The target is an OsmC family peroxiredoxin from Acidobacteriota.

Target sequence: MSLKVLDATLGTTYRTTLAVRQHAFAADEPADAGGTDTAPTPVELLLGSLAACTAITLRMYAQRKQWPLDGVDVQVQYTATPVPTMVKVITPRGALDDEQKARLLEIAEKCPVARLLKSGVTSESRLGPVDGVAIG

Starting minibinder sequence: SYTMDELFEGLFDFEDLSVEEAQEVYDQFMAAMEDPGSEDAAQFFAEMGENGEAMRDELMENAELVLQWIQNQ

The predicted pose of the binder on its target:
Amino acid sequence: MSLKVLDATLGTTYRTTLAVRQHAFAADEPADAGGTDTAPTPVELLLGSLAACTAITLRMYAQRKQWPLDGVDVQVQYTATPVPTMVKVITPRGALDDEQKARLLEIAEKCPVARLLKSGVTSESRLGPVDGVAIG
Amino acid sequence: SYTMDELFEGLFDFEDLSVEEAQEVYDQFMAAMEDPGSEDAAQFFAEMGENGEAMRDELMENAELVLQWIQNQ
């Protein structure tokens, strides 16, 4: 079973504590949106997910091909209008030739998060408690 | 039949394949994952060293997307 579970908890401010497996992090909103600006926004976390997935996938691909990828920087630029668009600027480091760089750009569009964003996901909401709800 | 390296590439490039070819990549990859002790699968992931389990997880996620893509054709 490939179920992934993340728990989010919010109290009286917009700051939201997130936990997945042994890891903890947070989301918030900027002050002009009514938040406390103590953590990235939910949209910024989405950009981070895409950037990290892209970087990890490029590392794994280059490692399998034995290409000399010493590192990679990924910047994600997001605009909501006129059409929601994410642009990735990818800067690989290492003694890579032009064909290798071109292939890495192709692979960058093929990481699991990029594909989920292209295909979309189905969502459903249920009332808790979690213990009384069947998973699946 | 495909080698593990061909399956690896196919899991990234499945949209360039026919539906029949993508199905074959999916089926052979899933069969390889069900027999992790097979020589070909074990060697492929061992060559990733410490990253073998992470590679397996990502390829499994890609395989799920191959199946989704096939079902939408």

All structures and binding outcomes described here were computed predictions, and none was measured experimentally.

## Round 1

With p.Glu9Gly + p.Phe12Leu + p.Glu64Asp, the modelled interface deteriorated sharply against the starting design, the initial template. The variant could not be placed reliably on the target.

In binder helix 1, Glu9 had hydrogen-bonded to and rested against target Tyr61, and formed salt bridges with target Lys65 and Arg103. Phe12 had packed against target Thr57, Tyr61, Ile107 and Lys110, while Glu64 in helix 4 only grazed target Ser2. Losing an acid and shrinking an aromatic side chain plausibly undermined helix 1, though the effects could not be separated.

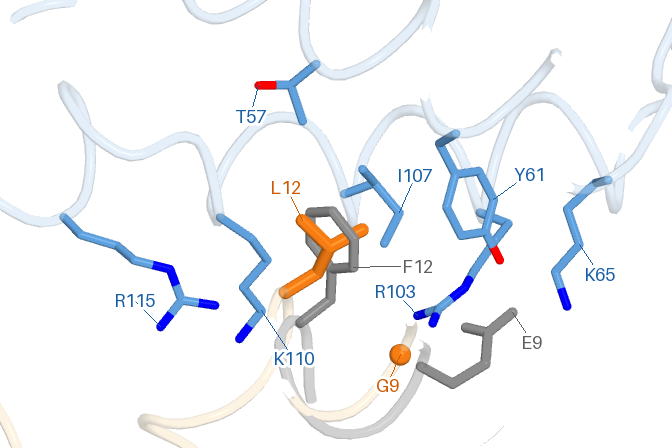
Binder p.Phe12Leu and p.Glu9Gly near target Tyr61, Lys65, Arg103 and Ile107, with old side chains in gray, new ones in orange and target residues in blue. These views use one predicted model apiece and draw its polar contacts as dashes; the text follows the consensus of the predictions, so the two can differ.

## Round 2

The combination p.Phe12Met + p.Phe14Ala + p.Glu47Ala scored far below the template, and no dependable binding mode emerged.

Methionine offered a flexible chain in place of the flat ring of binder Phe12. The alanines removed the side chain of Phe14, which had lain against target Arg115, and the charge of Glu47 in helix 3, which had paired with target Arg64. Any of these losses could have contributed.

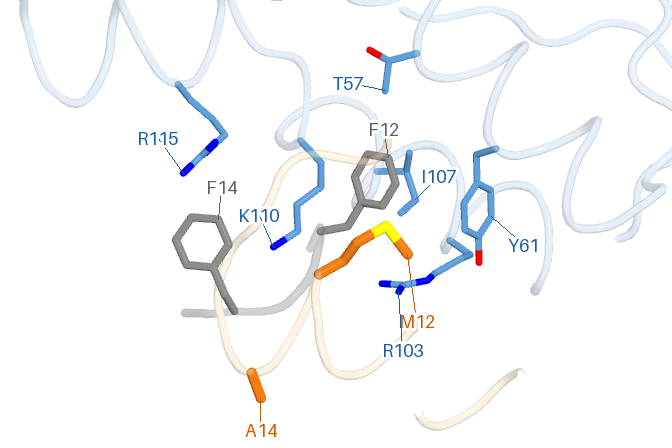
Binder p.Phe12Met and p.Phe14Ala with target Thr57, Tyr61, Ile107, Lys110 and Arg115.

## Round 3

The replacements p.Glu9Leu + p.Leu11Ile + p.Glu58Tyr were predicted to be strongly deleterious, leaving the binder's placement uncertain.

Leucine could not reproduce the salt bridges of binder Glu9. Leu11 had hydrogen-bonded to target Arg115 through its backbone, which a β-branched isoleucine might disturb. In helix 4, bulky tyrosine replaced a glutamate that had hydrogen-bonded to target Thr57 and lain against target Met60 and Pro112. No single cause was isolated.

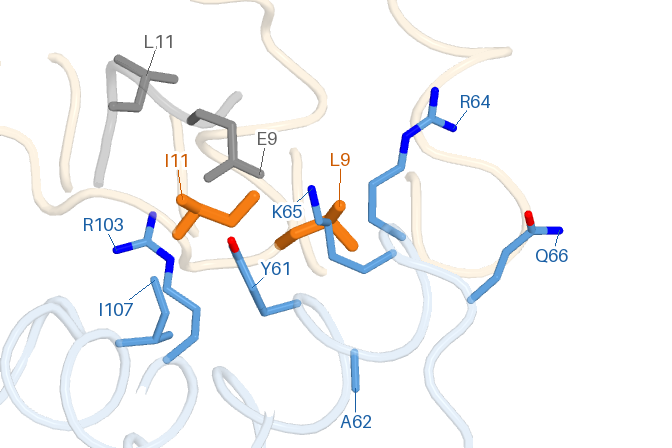
Binder p.Glu9Leu and p.Leu11Ile, with the variant laid onto the template's pose near target Tyr61, Arg64, Lys65 and Arg103.

## Round 4

After p.Asn62Leu the modelled interface improved, and this variant became the template.

Binder Asn62, in helix 4, had only brushed target Lys110 and Pro112. Leucine packed against target Met60 and Pro112, nonpolar residues that probably suited it better than an amide. Binder Leu59 also reached Met60, and Glu47 gained a backbone hydrogen bond with target Gln66. The gain came despite lost hydrogen bonds from binder Leu11, Asn51 and Glu58 to target Arg115, Gln63 and Thr57, respectively.

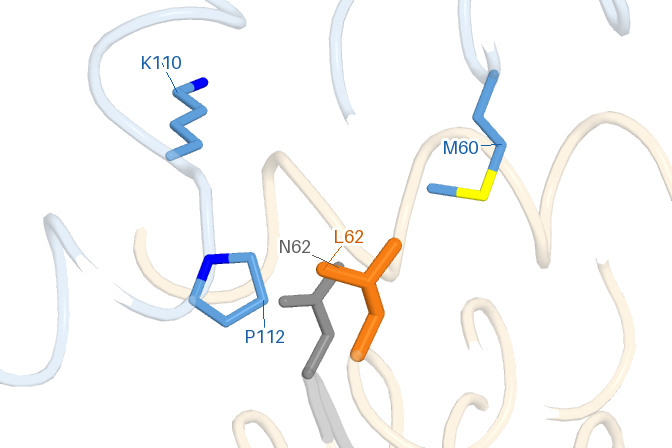
Binder p.Asn62Leu with target Met60, Lys110 and Pro112.

## Round 5

The variant p.Glu53Asp + p.Glu58Leu + p.Leu65Asn scored above the template and replaced it.

All three sites lay in binder helix 4. Glu58 had by now kept only a marginal contact with target Met60, whereas Leu58 settled against target Thr57, Met60 and Pro112. Asn65 stayed against target Arg115 but gave up the leucine's contact with Pro112, and position 53 had no consistent contact in either form.

Elsewhere, binder Glu15 paired with target Lys118, Asn51 regained target Gln63, and Glu61 met target Pro112. Binder Leu59 and Leu62 left target Met60, and the bond from Glu47 to target Gln66 disappeared. Better nonpolar packing at 58 was a plausible explanation, but it was not tested alone.

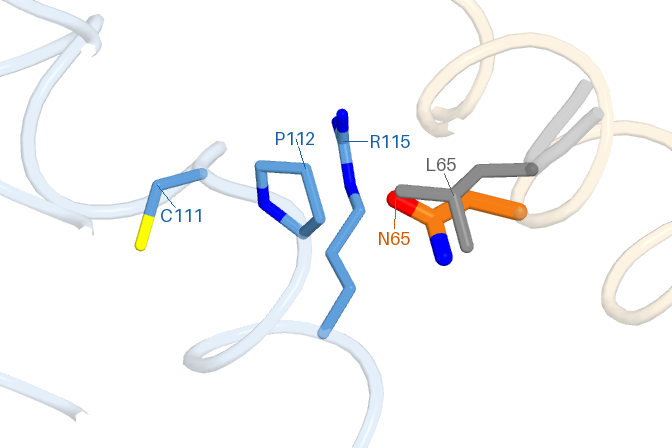
Binder p.Leu65Asn with target Cys111, Pro112 and Arg115.

## Round 6

The replacement p.Gln71Glu was predicted to be neutral, and the template was retained.

Near the end of binder helix 4, neither side chain engaged the target consistently, so the added charge apparently had no partner. Binder Ala54 came to rest on target Met60 without evident benefit.

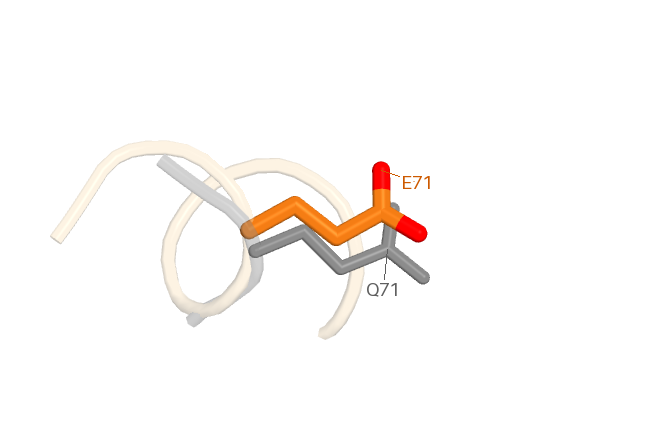
Binder p.Gln71Glu, with no target residue close enough to be drawn.

## Round 7

The modelled interface deteriorated severely with p.Leu11Glu + p.Phe12Ala + p.Ala54Gly, and the prediction gave no trustworthy arrangement of the chains.

Binder Leu11 and Ala54 had been only lightly in contact with target Arg115 and Met60, respectively. Removing the Phe12 ring from target Tyr61 and Ile107 was the most obvious loss. However, a new charge at 11 or a flexible glycine in helix 4 could also have unsettled the binder's fold.

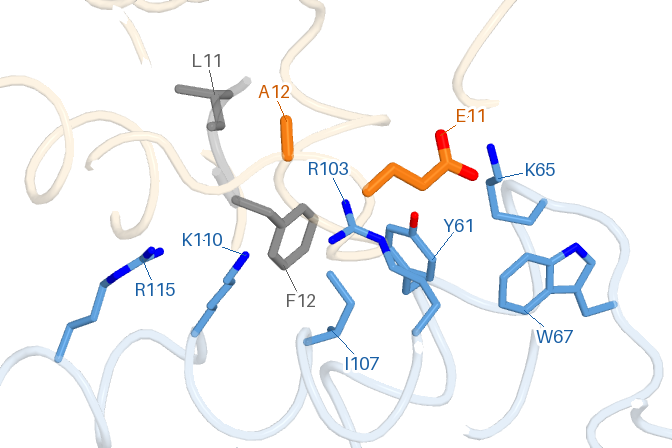
Binder p.Phe12Ala and p.Leu11Glu, with the variant laid onto the template's pose near target Tyr61, Ile107, Lys110 and Arg115.

## Round 8

The pair p.Gln68His + p.Asn72Gln scored about level with the template and was not kept.

Neither original residue, late in binder helix 4, had held a stable contact. Both new ones just reached target Ser119, and binder Ala54 again met target Met60. These contacts were apparently too slight to matter.

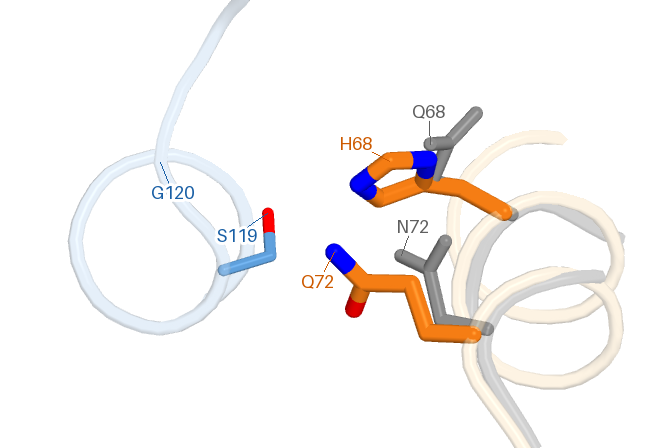
Binder p.Gln68His and p.Asn72Gln with target Ser119 and Gly120.

## Round 9

Together, p.Phe12Leu + p.Leu58Ile were predicted to be deleterious, so the template stayed.

Binder Leu12 preserved packing with target Tyr61, Ile107 and Lys110 and the backbone hydrogen bond to target Arg115, but lost target Thr57. Ile58 kept target Met60 while losing Thr57 and Pro112. Both residues remained hydrophobic, which suggested that reach and shape mattered at one or both sites. Leu12 was compatible with a defined pose here, so it may not have caused the collapse in round 1 by itself.

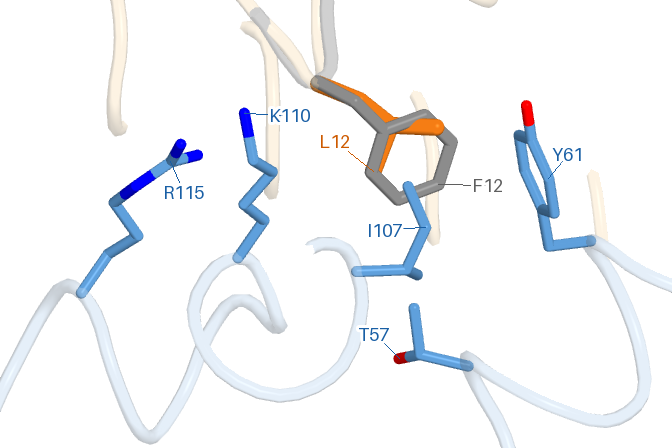
Binder p.Phe12Leu with target Thr57, Tyr61, Ile107, Lys110 and Arg115.

## Round 10

With p.Phe14Tyr + p.Glu47Asp + p.Gln71Glu, the modelled interface was essentially unchanged, and the variant was set aside.

Binder Tyr14 kept the ring against target Arg115 and added a hydrogen bond to it, and the Leu11 backbone bond to that arginine returned. Asp47, though shorter than glutamate, still paired with target Arg64, while Glu71 found no steady partner. The conservative replacements seemed to preserve what was already useful.

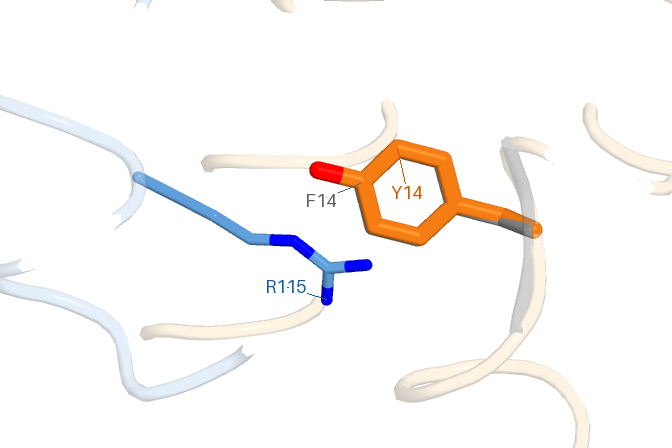
Binder p.Phe14Tyr with target Arg115.

## Round 11

The single replacement p.Leu62Arg scored below the template and was dropped.

Binder Leu62 had packed on target Pro112. Arginine instead lay along target Lys110 and hydrogen-bonded to its backbone, and the backbone bond of binder Phe12 switched from target Arg115 to Lys110. As in round 4, a nonpolar side chain appeared to fit this site better. The positive charge may also have been unwelcome near those basic residues.

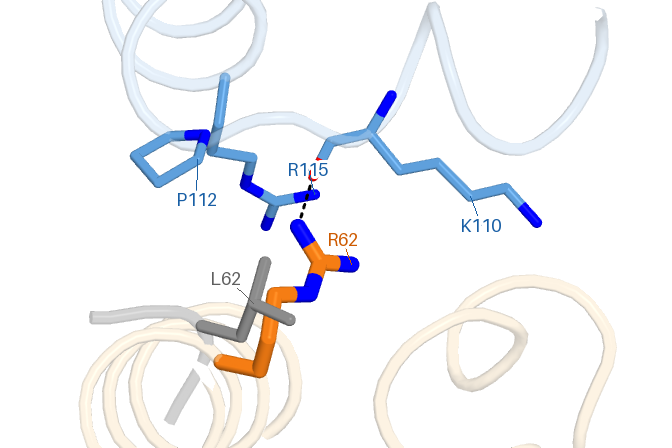
Binder p.Leu62Arg with target Lys110, Pro112 and Arg115.

## Round 12

The combination p.Val66Leu + p.Asn72Gln was predicted to be beneficial and became the template.

In binder helix 4, the longer Gln72 hydrogen-bonded to the backbone of target Ser119, and Gln68 now packed against and hydrogen-bonded to the same serine. Binder Leu11 regained its backbone bond to target Arg115, while Glu15 lost target Lys118.

Position 66 had no persistent target contact before or after, though leucine favors a helix more than valine does and may have acted through the fold. Gln72 had brought no gain alongside His68 in round 8, so credit could not be assigned to it alone.

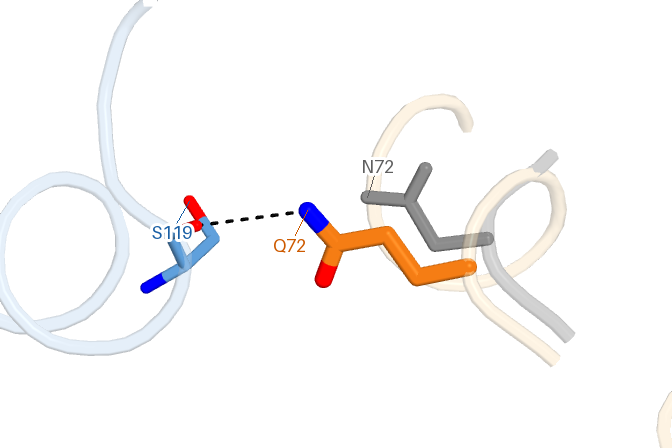
Binder p.Asn72Gln with target Ser119.

## Round 13

On its own, p.Phe14Tyr was predicted to be neutral, leaving the template in place.

Binder Tyr14 again added a hydrogen bond to target Arg115 while keeping the ring contact. The bond may have done little more than replace interactions with water, and either aromatic residue appeared adequate.

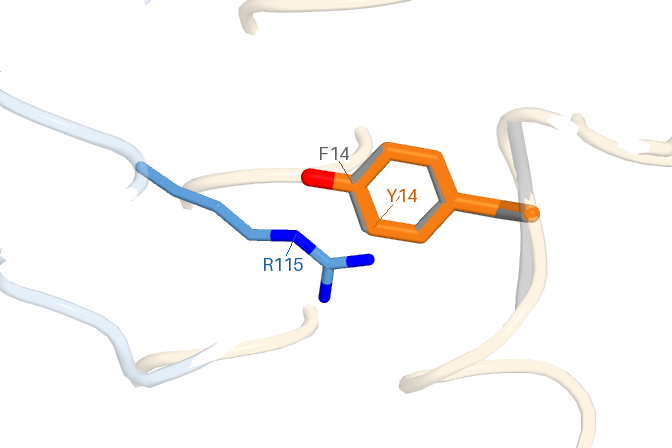
Binder p.Phe14Tyr beside target Arg115.

## Round 14

The modelled interface deteriorated with p.Glu9Phe, which was not carried forward.

Binder Phe9 packed against target Tyr61 and Lys65, but lost the glutamate's hydrogen bond to Tyr61 and its salt bridges with Lys65 and Arg103. A new hydrogen bond from binder Asn65 to the backbone of target Pro112 did not compensate. This isolated replacement suggested that the basic site preferred an acid, consistent with rounds 1 and 3.

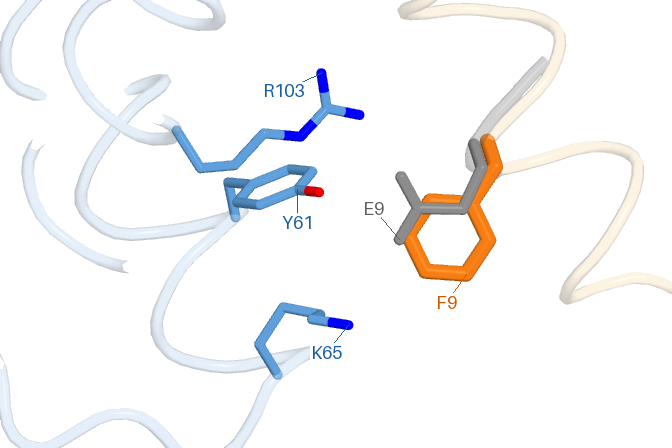
Binder p.Glu9Phe with target Tyr61, Lys65 and Arg103.

## Round 15

The variant p.Phe14Tyr + p.Gln68Asn scored much like the template and was not adopted.

Binder Tyr14 bonded to target Arg115 as before. The shorter Asn68 lost the glutamine's contacts with target Ser119 and the Gly120 backbone, and binder Gln72 also released Ser119. Since Tyr14 alone had been neutral, these peripheral bonds appeared dispensable, which left the gain in round 12 poorly explained by contacts.

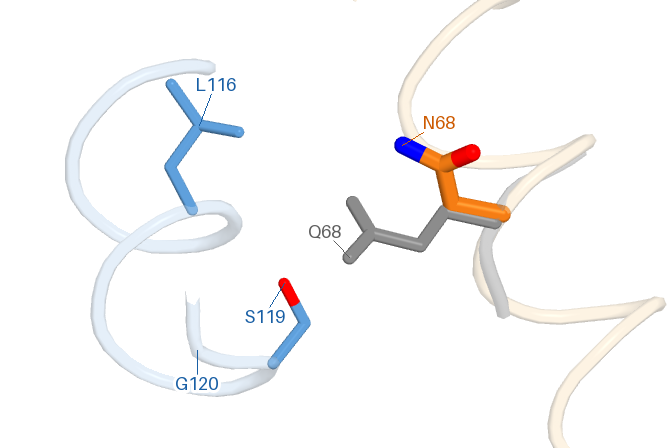
Binder p.Gln68Asn with target Leu116, Ser119 and Gly120.

## Round 16

The replacement p.Glu15Trp was predicted to be highly deleterious, with no reliable pose remaining.

Glu15, in binder helix 1, had formed a salt bridge with target Arg115, which also contacted binder Leu11, Phe12, Phe14 and Asn65. Tryptophan removed the countercharge and brought a large ring to this busy site. Either the lost charge or the added bulk could have been responsible.

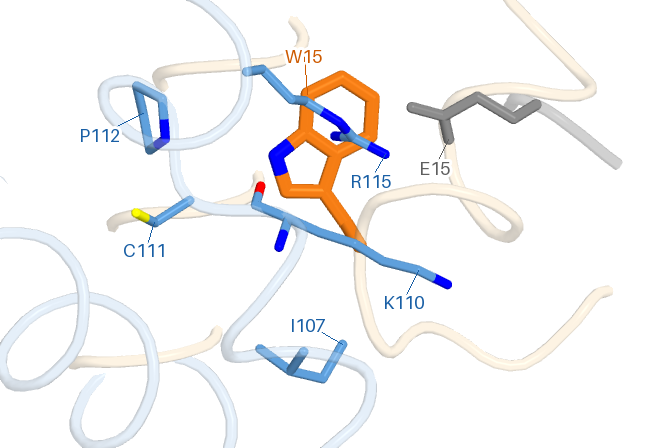
Binder p.Glu15Trp, with the variant laid onto the template's pose near target Lys110, Pro112 and Arg115.

## Round 17

The set p.Asp5Glu + p.Asp13Val + p.Phe44Met scored far below the template and was discarded.

In binder helix 1, Glu5 kept the salt bridge with target Arg64 and added one with target Lys65. Met44, in helix 3, still packed on Arg64. Val13, however, lost the aspartate's salt bridges with target Arg103 and Lys110, and only skimmed Arg103 and Arg115.

Binder Phe12 lost target Lys110, which now paired with binder Glu15. Binder Gln68 left target Ser119, and binder Asp16 came close to the like charge of target Glu106. Removing the acid at 13 was the likeliest cause, although it was not isolated.

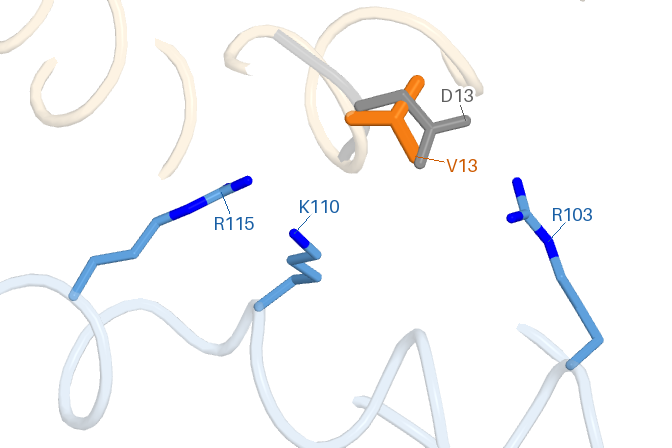
Binder p.Asp13Val with target Arg103, Lys110 and Arg115.

## Final design and the target's preferences

The best design was the template from round 12, carrying p.Glu53Asp + p.Glu58Leu + p.Asn62Leu + p.Leu65Asn + p.Val66Leu + p.Asn72Gln. It scored far above the starting design, and its interface was predicted with confidence.

Final sequence: SYTMDELFEGLFDFEDLSVEEAQEVYDQFMAAMEDPGSEDAAQFFAEMGENGDAMRDLLMELAENLLQWIQQQ

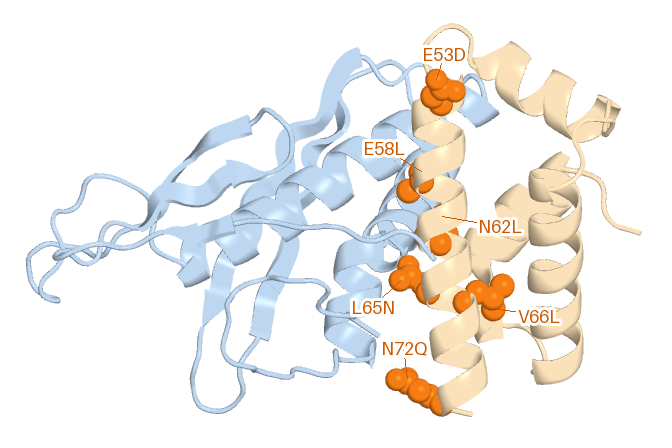
The final complex, with the target in pale blue, the binder in pale orange and side chains that differ from the start as orange spheres.

The predictions favored an acidic, aromatic helix 1. The clearest cases for acids were binder Glu9, facing target Tyr61, Lys65 and Arg103, and Glu15, facing target Arg115. Evidence for Asp13, between target Arg103 and Lys110, came only from a combined replacement. Every variant lacking Phe12, which covered target Tyr61 and Ile107, scored lower, though each carried other changes. Position 14 accepted phenylalanine or tyrosine.

Around target Arg64, the final model retained the acids Asp5 and Glu47 and packing from binder Phe8, Phe44 and Met48, with aspartate tolerated at 47. In helix 4, the predictions favored nonpolar cover for target Met60 and Pro112, from leucine at binder position 62 and, less certainly, at 58.

The changes to avoid were hydrophobic replacements for the helix 1 acids, a polar or positive side chain at 62, and probably a smaller residue at 12. Extra hydrogen bonds from binder positions 14 and 68, or an added charge at 71, offered no clear predicted advantage.